# Fitting a minibinder to a PD(D/E)XK endonuclease domain

The binder covers a patch of strands and loops on a PD(D/E)XK endonuclease domain-containing protein from Acidobacteriaceae. The strands present nonpolar side chains alongside a threonine and a lysine, while the loops offer a tryptophan and exposed backbone groups.

Target sequence: MNARQKELFNFQKIAATLADYGFNCIKLADDWQGADFLAYHVNGTSTLKVQLKSRLTIDRRYSGKDIWMAFPHGGHWYLVKHDCLIEKVLANTDWLSSSSWKDKDKGKYHSISINPELLESLTEYKLGPIYGLVLQV

The 79-residue minibinder meets this surface with two helices.

Starting sequence: SPYLDFFQSKLRQFPVVLKFLEEEKEEVKAERAAAGGDEDAIKEIDKKFDKFVAEILGKLLVQTVQQFKAFVARQLAQQ

Co-folded model of the target and the binder:
């Protein structure tokens, strides 16, 4: 399965989870201002620009842009505004001191591992389980 | 009428998506200003925004129609 197919499958999974929270999702053919898809609420309360990642990721390019980060961890999706995620990362890790983050041209950090303090700080952004991972056929 | 109620709920969603597109248009104005009168750059910026708007509005309408069809099917199944 190629990278494009994996990206589409991951979008379908997060879109299914977001539907339980009242969002309709629009996958973008080309990203817009850093967003992979839009999520708009059925009650007409909000429209979110969302970047879909395979792991917790922060990137200087998203700072100040009202971008929401969607990523899986521990069998659940998380959805959190990037600038809020930066505040949580600053408070609970030393990742913003890393060379990859400080690099003027790269300015990003990502991790499969999330320490307990950071994970606890993200509790209110935790969504339902990732659909369809229980059975292999 | 549950059909009218459903349609009215969709009408509440559209203004929020339209407001979002107007907000993105303000970001495009800043990008245009940064291009400094480079006509080719400005044309490309406007083309990207028009394509984005067309994609969002088109997909929003398609989704709305599909959701209405699914709603009708559910209503008929409950008879």
């Amino acid at each position: 399965m190629n990278a494009r197919q994996k990206e589409l499958f991951n979008f379908q999974k997060i879109a299914a989870t977001l539907a339980d929270y009242g969002f309709n999702c629009i996958k973008l053919a080309d990203d817009w201002q850093g967003a992979d898809f839009l999520a708009y609420h059925v009650n007409g309360t909000s429209t979110l620009k969302v970047q879909l990642k395979s792991r917790l990721t922060i990137d200087r390019r998203y700072s100040g842009k009202d971008i929401w980060m969607a990523f899986p961890h521990g069998g659940h999706w998380y959805l959190v505004k990037h600038d809020c995620l930066i505040e949580k990362v600053l408070a609970n890790t030393d990742w913003l001191s890393s060379s990859s983050w400080k690099d003027k041209d790269k300015g990003k950090y990502h991790s499969i591992s999330i320490n307990p303090e950071l994970l606890e700080s993200l509790t209110e952004y935790k969504l339902g389980p990732i659909y369809g991972l229980v059975l292999q056929v | 009428s549950p059909y009218l109620d459903f349609f009215q709920s969709k009408l509440r969603q559209f203004p929020v998506v339209l407001k979002f597109l107007e907000e993105e248009k303000e970001e495009v104005k800043a990008e245009r200003a940064a291009a400094g009168g480079d006509e080719d750059a400005i044309k490309e910026i406007d083309k990207k925004f028009d394509k984005f708007v067309a994609e969002i509005l088109g997909k929003l309408l398609v989704q709305t129609v599909q959701q209405f069809k699914a709603f009708v099917a559910r209503q008929l199944a409950q008879q």

All structures and binding effects described here are computed, not measured. Each variant is made from the running best and compared with it, and its mutations carry forward only if it takes over. Residues belong to the binder unless marked as the target's.

## 1. V16S

Val16, on the first helix, rests against target Gly44 and Ser46. What does V16S do?

Result: Predicted binding is improved, and this becomes the running best. Ser16 still touches target Gly44 and adds hydrogen bonds to the backbone of target Ser46 and Thr47, and to that threonine's side chain. A small hydroxyl group probably suits these exposed polar groups better than valine does.

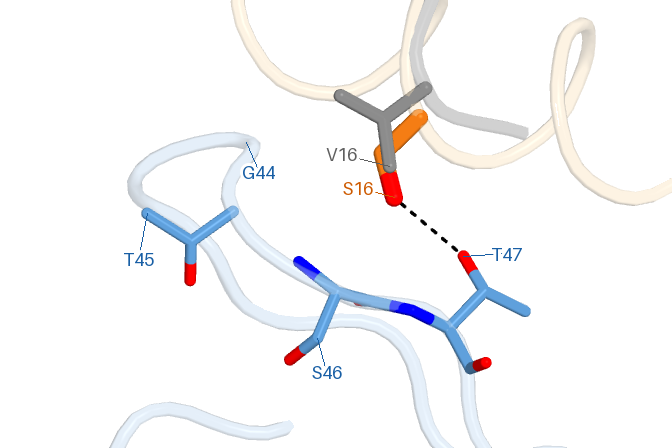
V16S beside target Gly44, Thr45, Ser46 and Thr47, with the old side chain gray, the new one orange and target residues blue. These views use one predicted model apiece and draw its polar contacts as dashes; some don't hold up in repeat predictions, and the text doesn't count them.

## 2. F20M and E55L

Phe20, on the first helix, lies against target Leu38, Thr47 and Lys49. Glu55, on the second, touches target Leu28 and hydrogen-bonds to the backbone of target Ala29. How do F20M and E55L fare?

Result: The modelled interaction gets weaker. Met20 loses target Lys49, and Leu55 cannot make the backbone hydrogen bond. Either loss could be responsible.

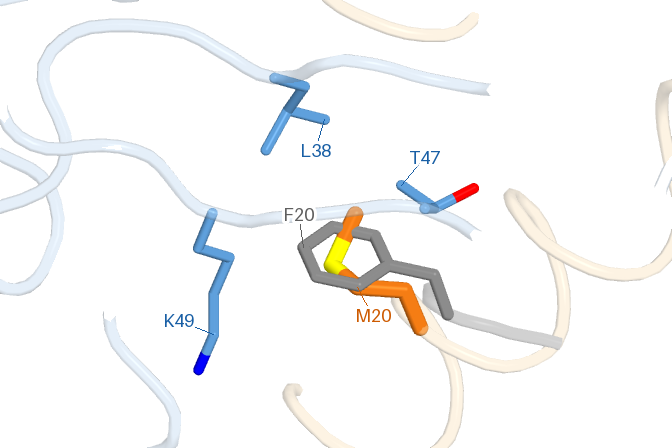
F20M with target Leu38, Thr47 and Lys49.

## 3. K48E and F52I

On the second helix, Lys48 grazes target Trp32, while Phe52 sits against target Leu28 and Trp32. What follows from K48E with F52I?

Result: The pair is computed to be favorable and joins the running best. Glu48 remains peripheral, Ile52 keeps only target Trp32, and nearby Ile56 loses target Ile26. These contacts do not explain the gain.

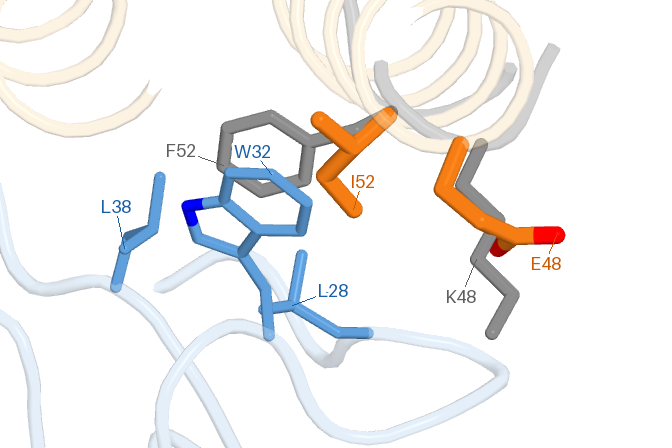
F52I and K48E with target Leu28, Trp32 and Leu38.

## 4. F20W and E48A

Phe20 spans target Leu38, Thr47 and Lys49, and Glu48 hardly reaches target Trp32. What happens with F20W and E48A?

Result: Predicted binding is reduced. Trp20 keeps the same partners, but Ser16 loses packing against target Ser46 and a backbone hydrogen bond with target Thr47. The larger ring may disturb its neighbor, though E48A could also contribute.

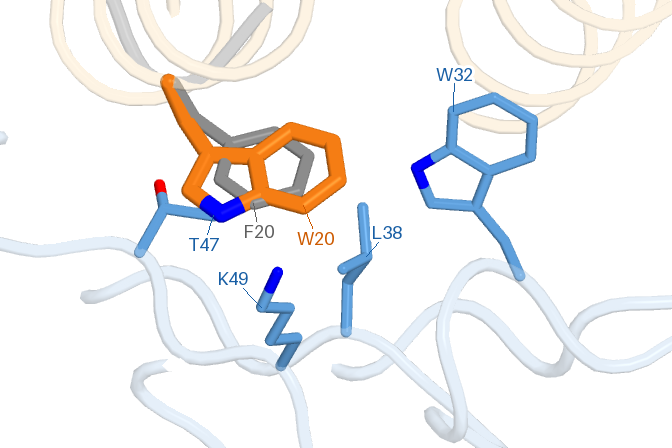
F20W with target Trp32, Leu38, Thr47 and Lys49.

## 5. E31Q

Glu31, on the first helix, brushes target Gln33. Does removing its charge with E31Q matter?

Result: Predicted binding is essentially unchanged, so the running best stays. Gln31 makes the same marginal contact, suggesting that this charge contributes little.

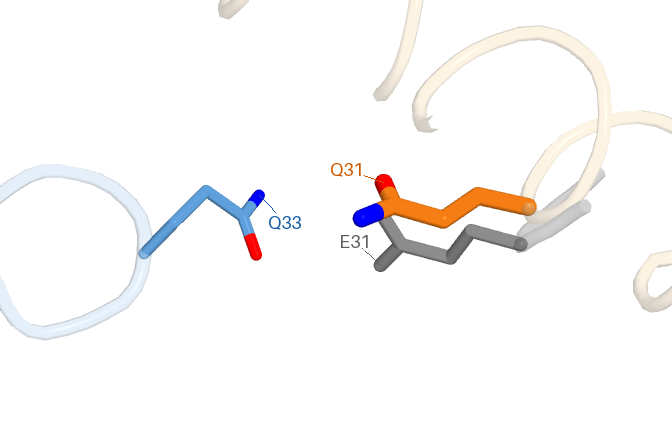
E31Q with target Gln33.

## 6. E24D

Glu24, on the first helix, hydrogen-bonds to target Trp32 and lies against target Lys49, forming a salt bridge. What does shortening it with E24D do?

Result: The modelled interaction gets much weaker. Asp24 touches target Trp32 and hydrogen-bonds to target Gln33, but both original polar links are gone. Val28 and Phe49 also lose target Trp32. The charge apparently needs glutamate's reach.

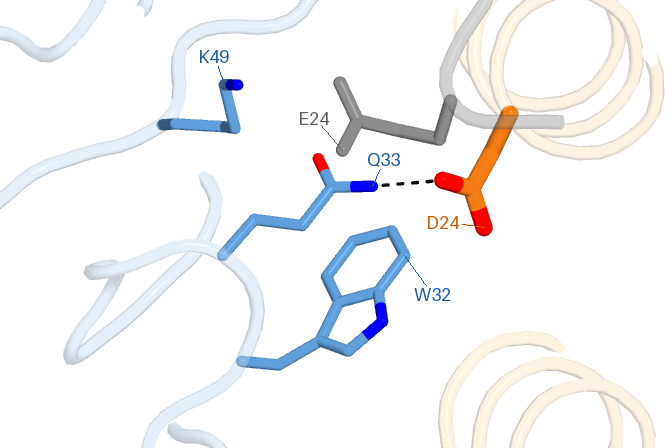
E24D with target Trp32, Gln33 and Lys49.

## 7. R12Q and I52N

Arg12, on the first helix, skims target Gly44, and Ile52 leans on target Trp32. How does R12Q with I52N compare?

Result: The combination is computed to be unfavorable. Gln12 stays marginal. Target Trp32 still meets Asn52 but loses Val28 and its hydrogen bond to Glu24. A polar amide may suit this ring poorly, although neither mutation is tested alone.

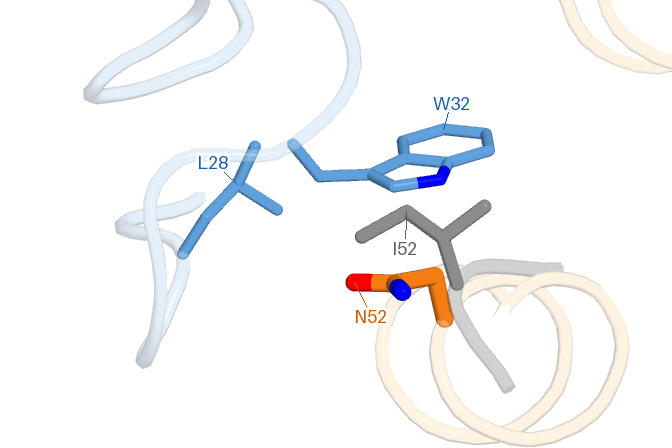
I52N with target Leu28 and Trp32.

## 8. V17A and E24L

Val17, on the first helix, contacts target Tyr40, while Glu24 links target Trp32 and Lys49. What comes of V17A with E24L?

Result: Predicted binding is greatly reduced, and the binder cannot be placed reliably. Leucine cannot make glutamate's polar links and alanine offers less packing surface, so both may contribute.

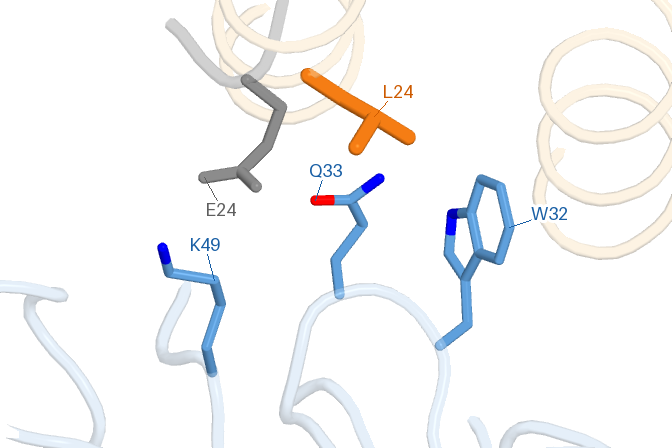
E24L with target Trp32, Gln33 and Lys49.

## 9. F20Y and E48L

Phe20 covers target Leu38, Thr47 and Lys49, with Glu48 at the fringe of target Trp32. What do F20Y and E48L bring?

Result: The pair is computed to be strongly unfavorable. Tyr20 retains those partners and Leu48 now packs against target Trp32, so the contacts give no clear cause. Burying tyrosine's hydroxyl is one possible cost.

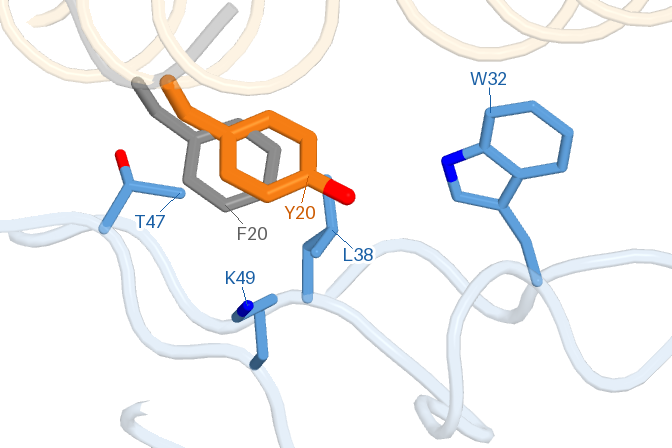
F20Y with target Trp32, Leu38, Thr47 and Lys49.

## 10. I56R

Ile56, on the second helix, sits against target Leu38. How is I56R received?

Result: The modelled interaction gets far weaker, with no trustworthy bound arrangement. A long, charged side chain probably fits badly on this nonpolar patch.

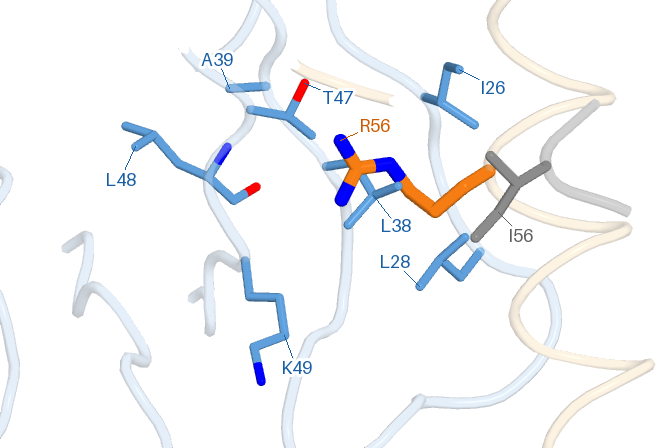
I56R laid onto the earlier design's pose, with target residues including Ile26, Leu28, Leu38 and Lys49.

## 11. E24K and E31L

Glu24 bonds with target Trp32 and Lys49, whereas Glu31 scarcely meets target Gln33. What is the effect of E24K with E31L?

Result: Predicted binding is sharply reduced. Lys24 touches target Trp32 and Gln33 without the hydrogen bond or salt bridge, and Leu31 stays peripheral. Charge reversal near target Lys49 is the likelier cause, though it is not isolated.

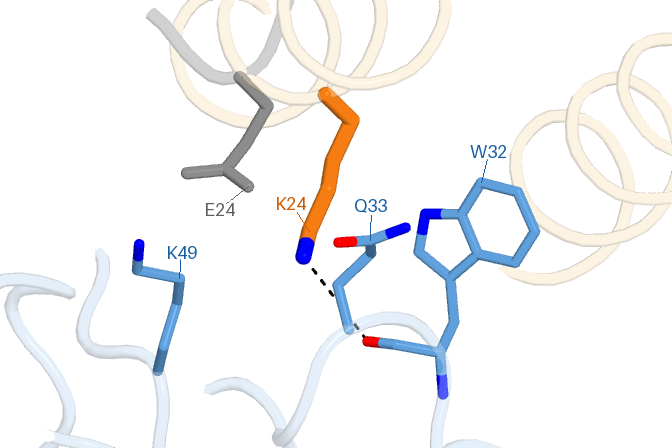
E24K with target Trp32, Gln33 and Lys49.

## 12. P15R and Q78N

Neither Pro15, on the first helix, nor Gln78, on the second, touches the target consistently. What do P15R and Q78N do?

Result: Predicted binding is greatly improved, and both enter the running best. Neither new residue makes lasting target contact. Ser9 gains a hydrogen bond to the backbone of target Val42, while Ser16 loses some contact with target Ser46 and Thr47. Removing proline may regularize the first helix, but neither mutation can be credited alone.

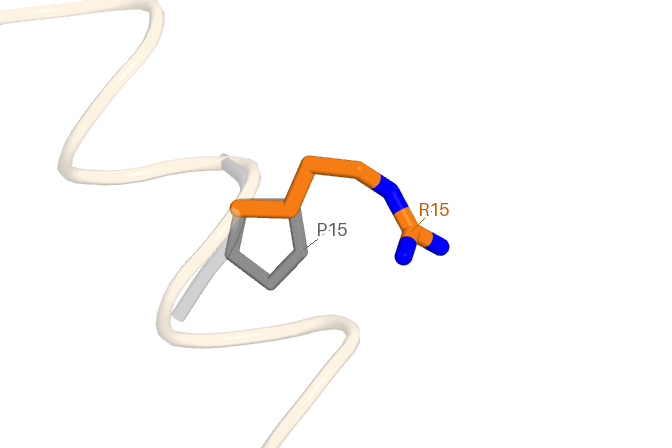
P15R, with no target residue near enough to be drawn.

## 13. F20L and F49L

Phe20 meets target Leu38, Thr47 and Lys49, and Phe49, on the second helix, meets target Trp32. How do F20L and F49L compare?

Result: The modelled interaction gets weaker. Both leucines keep those partners, but hydrogen bonds along the first helix rearrange, and Gln13 loses its bond to target Asn24. Leucine may fill these spaces less well than a ring.

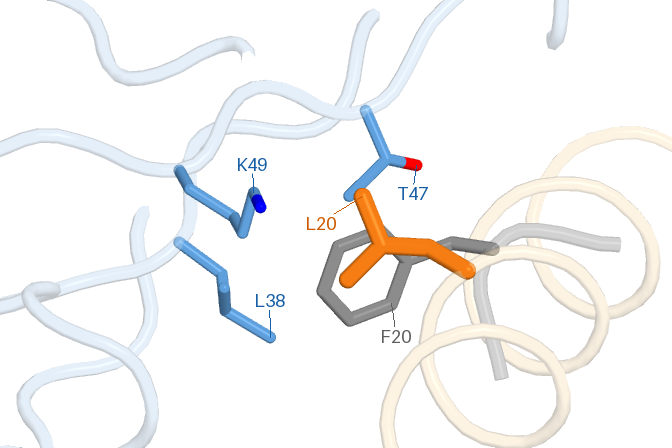
F20L with target Leu38, Thr47 and Lys49.

## 14. F20V

What if F20V alone replaces the ring lying across target Leu38, Thr47 and Lys49?

Result: Predicted binding is reduced. Val20 loses target Leu38, Gln13 again loses target Asn24, and Ser16 shifts its contacts. Valine seems too short to span the site.

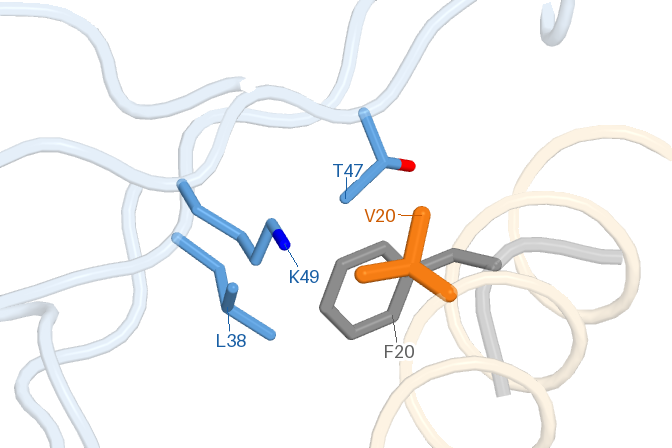
F20V with target Leu38, Thr47 and Lys49.

## 15. R12H and E48W

Arg12 lightly brushes target Asn43 and Gly44, as Glu48 does target Trp32. What happens with R12H and E48W?

Result: The variant is computed to be strongly unfavorable. His12 stays marginal and Trp48 settles against target Trp32 and Gln33, but Gln13 and Ser16 lose hydrogen bonds to target Asn24, Ser46 and Thr47. The added bulk may shift the binder, though R12H could share the blame.

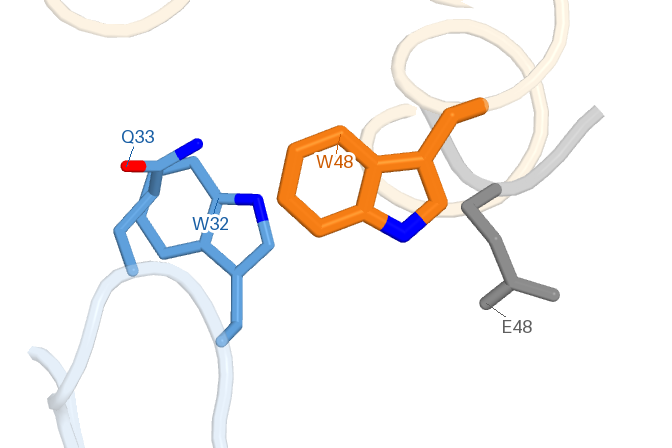
E48W with target Trp32 and Gln33.

## 16. F20I

Phe20 still bridges target Leu38, Thr47 and Lys49. How does F20I fare?

Result: The modelled interaction gets much weaker. Like valine, Ile20 misses target Leu38 and unsettles Gln13 and Ser16. Branching near the backbone seems a poor substitute for a flat ring, but the contacts do not explain why isoleucine costs more.

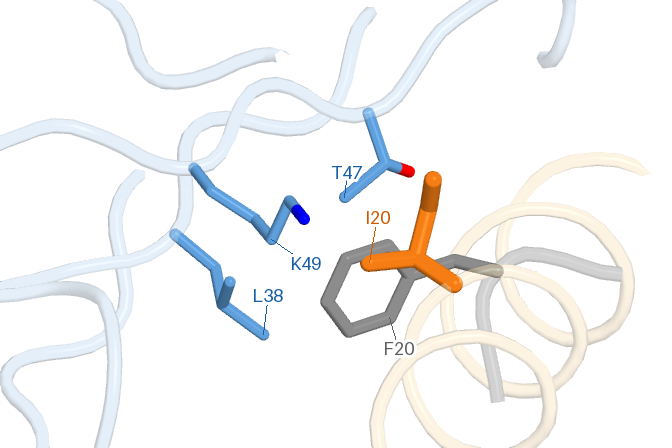
F20I with target Leu38, Thr47 and Lys49.

## 17. E55R

Glu55 rests on target Leu28 and hydrogen-bonds to the backbone of target Ala29. What does reversing its charge with E55R do?

Result: Predicted binding is greatly reduced. Arg55 finds no stable contact, and Glu24 and Ser16 lose existing hydrogen bonds. The target backbone here probably needs an acceptor, which arginine's side chain cannot supply.

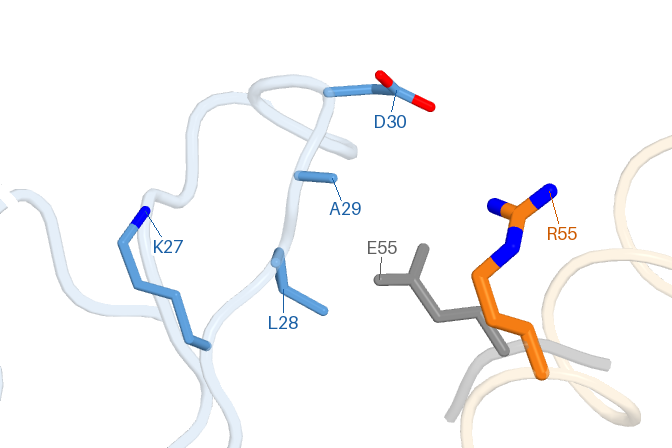
E55R with target Lys27, Leu28, Ala29 and Asp30.

## 18. E48V and I56W

Glu48 grazes target Trp32, and Ile56 now contacts target Leu28 and Leu38. What follows from E48V with I56W?

Result: The pair is computed to be highly unfavorable. Val48 remains peripheral, while Trp56 keeps target Leu28 but trades target Leu38 for Trp32. Tryptophan may be too large here, although E48V could contribute.

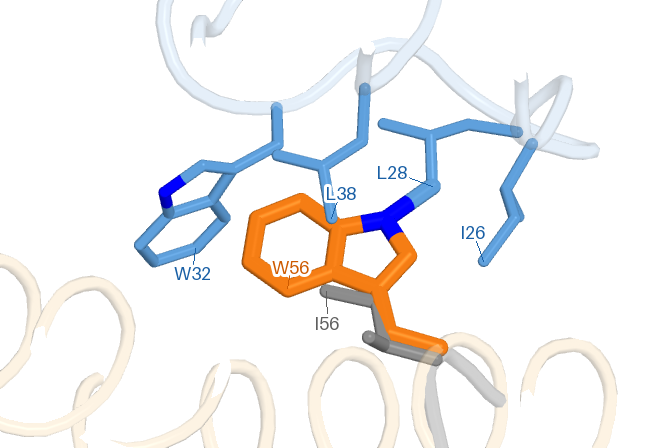
I56W with target Ile26, Leu28, Trp32 and Leu38.

## What this target wants from a binder

The overall best is variant 12, carrying P15R, V16S, K48E, F52I and Q78N. Its predicted binding is greatly improved over the start, and its interface is modelled with confidence.

Final sequence: SPYLDFFQSKLRQFRSVLKFLEEEKEEVKAERAAAGGDEDAIKEIDKEFDKIVAEILGKLLVQTVQQFKAFVARQLANQ

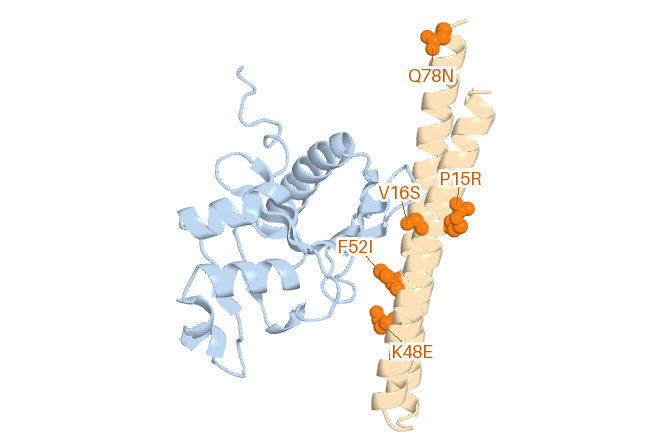
The final complex, with the target pale blue, the binder pale orange and side chains that differ from the start as orange spheres.

On the first helix, the predictions favor a small hydrogen-bonding serine at 16, phenylalanine at 20 across target Leu38, Thr47 and Lys49, and glutamate at 24 to reach target Trp32 and Lys49. They also favor P15R with Q78N, away from direct contact.

On the second helix, they favor glutamate at 55 for the backbone of target Ala29, and medium-sized nonpolar side chains at 52 and 56 against target Leu28, Trp32 and Leu38. The evidence at 52 comes only from paired mutations. Gln13, Lys59, Gln63 and Gln67 add hydrogen bonds, and Lys51 forms a salt bridge with target Asp30, but no variant tests them.

The predictions disfavor shortening Glu24, replacing Phe20, or placing arginine at 55 or 56. Every variant with a nonpolar residue at 48 also loses ground, always alongside another mutation, even when it gains contact with the target.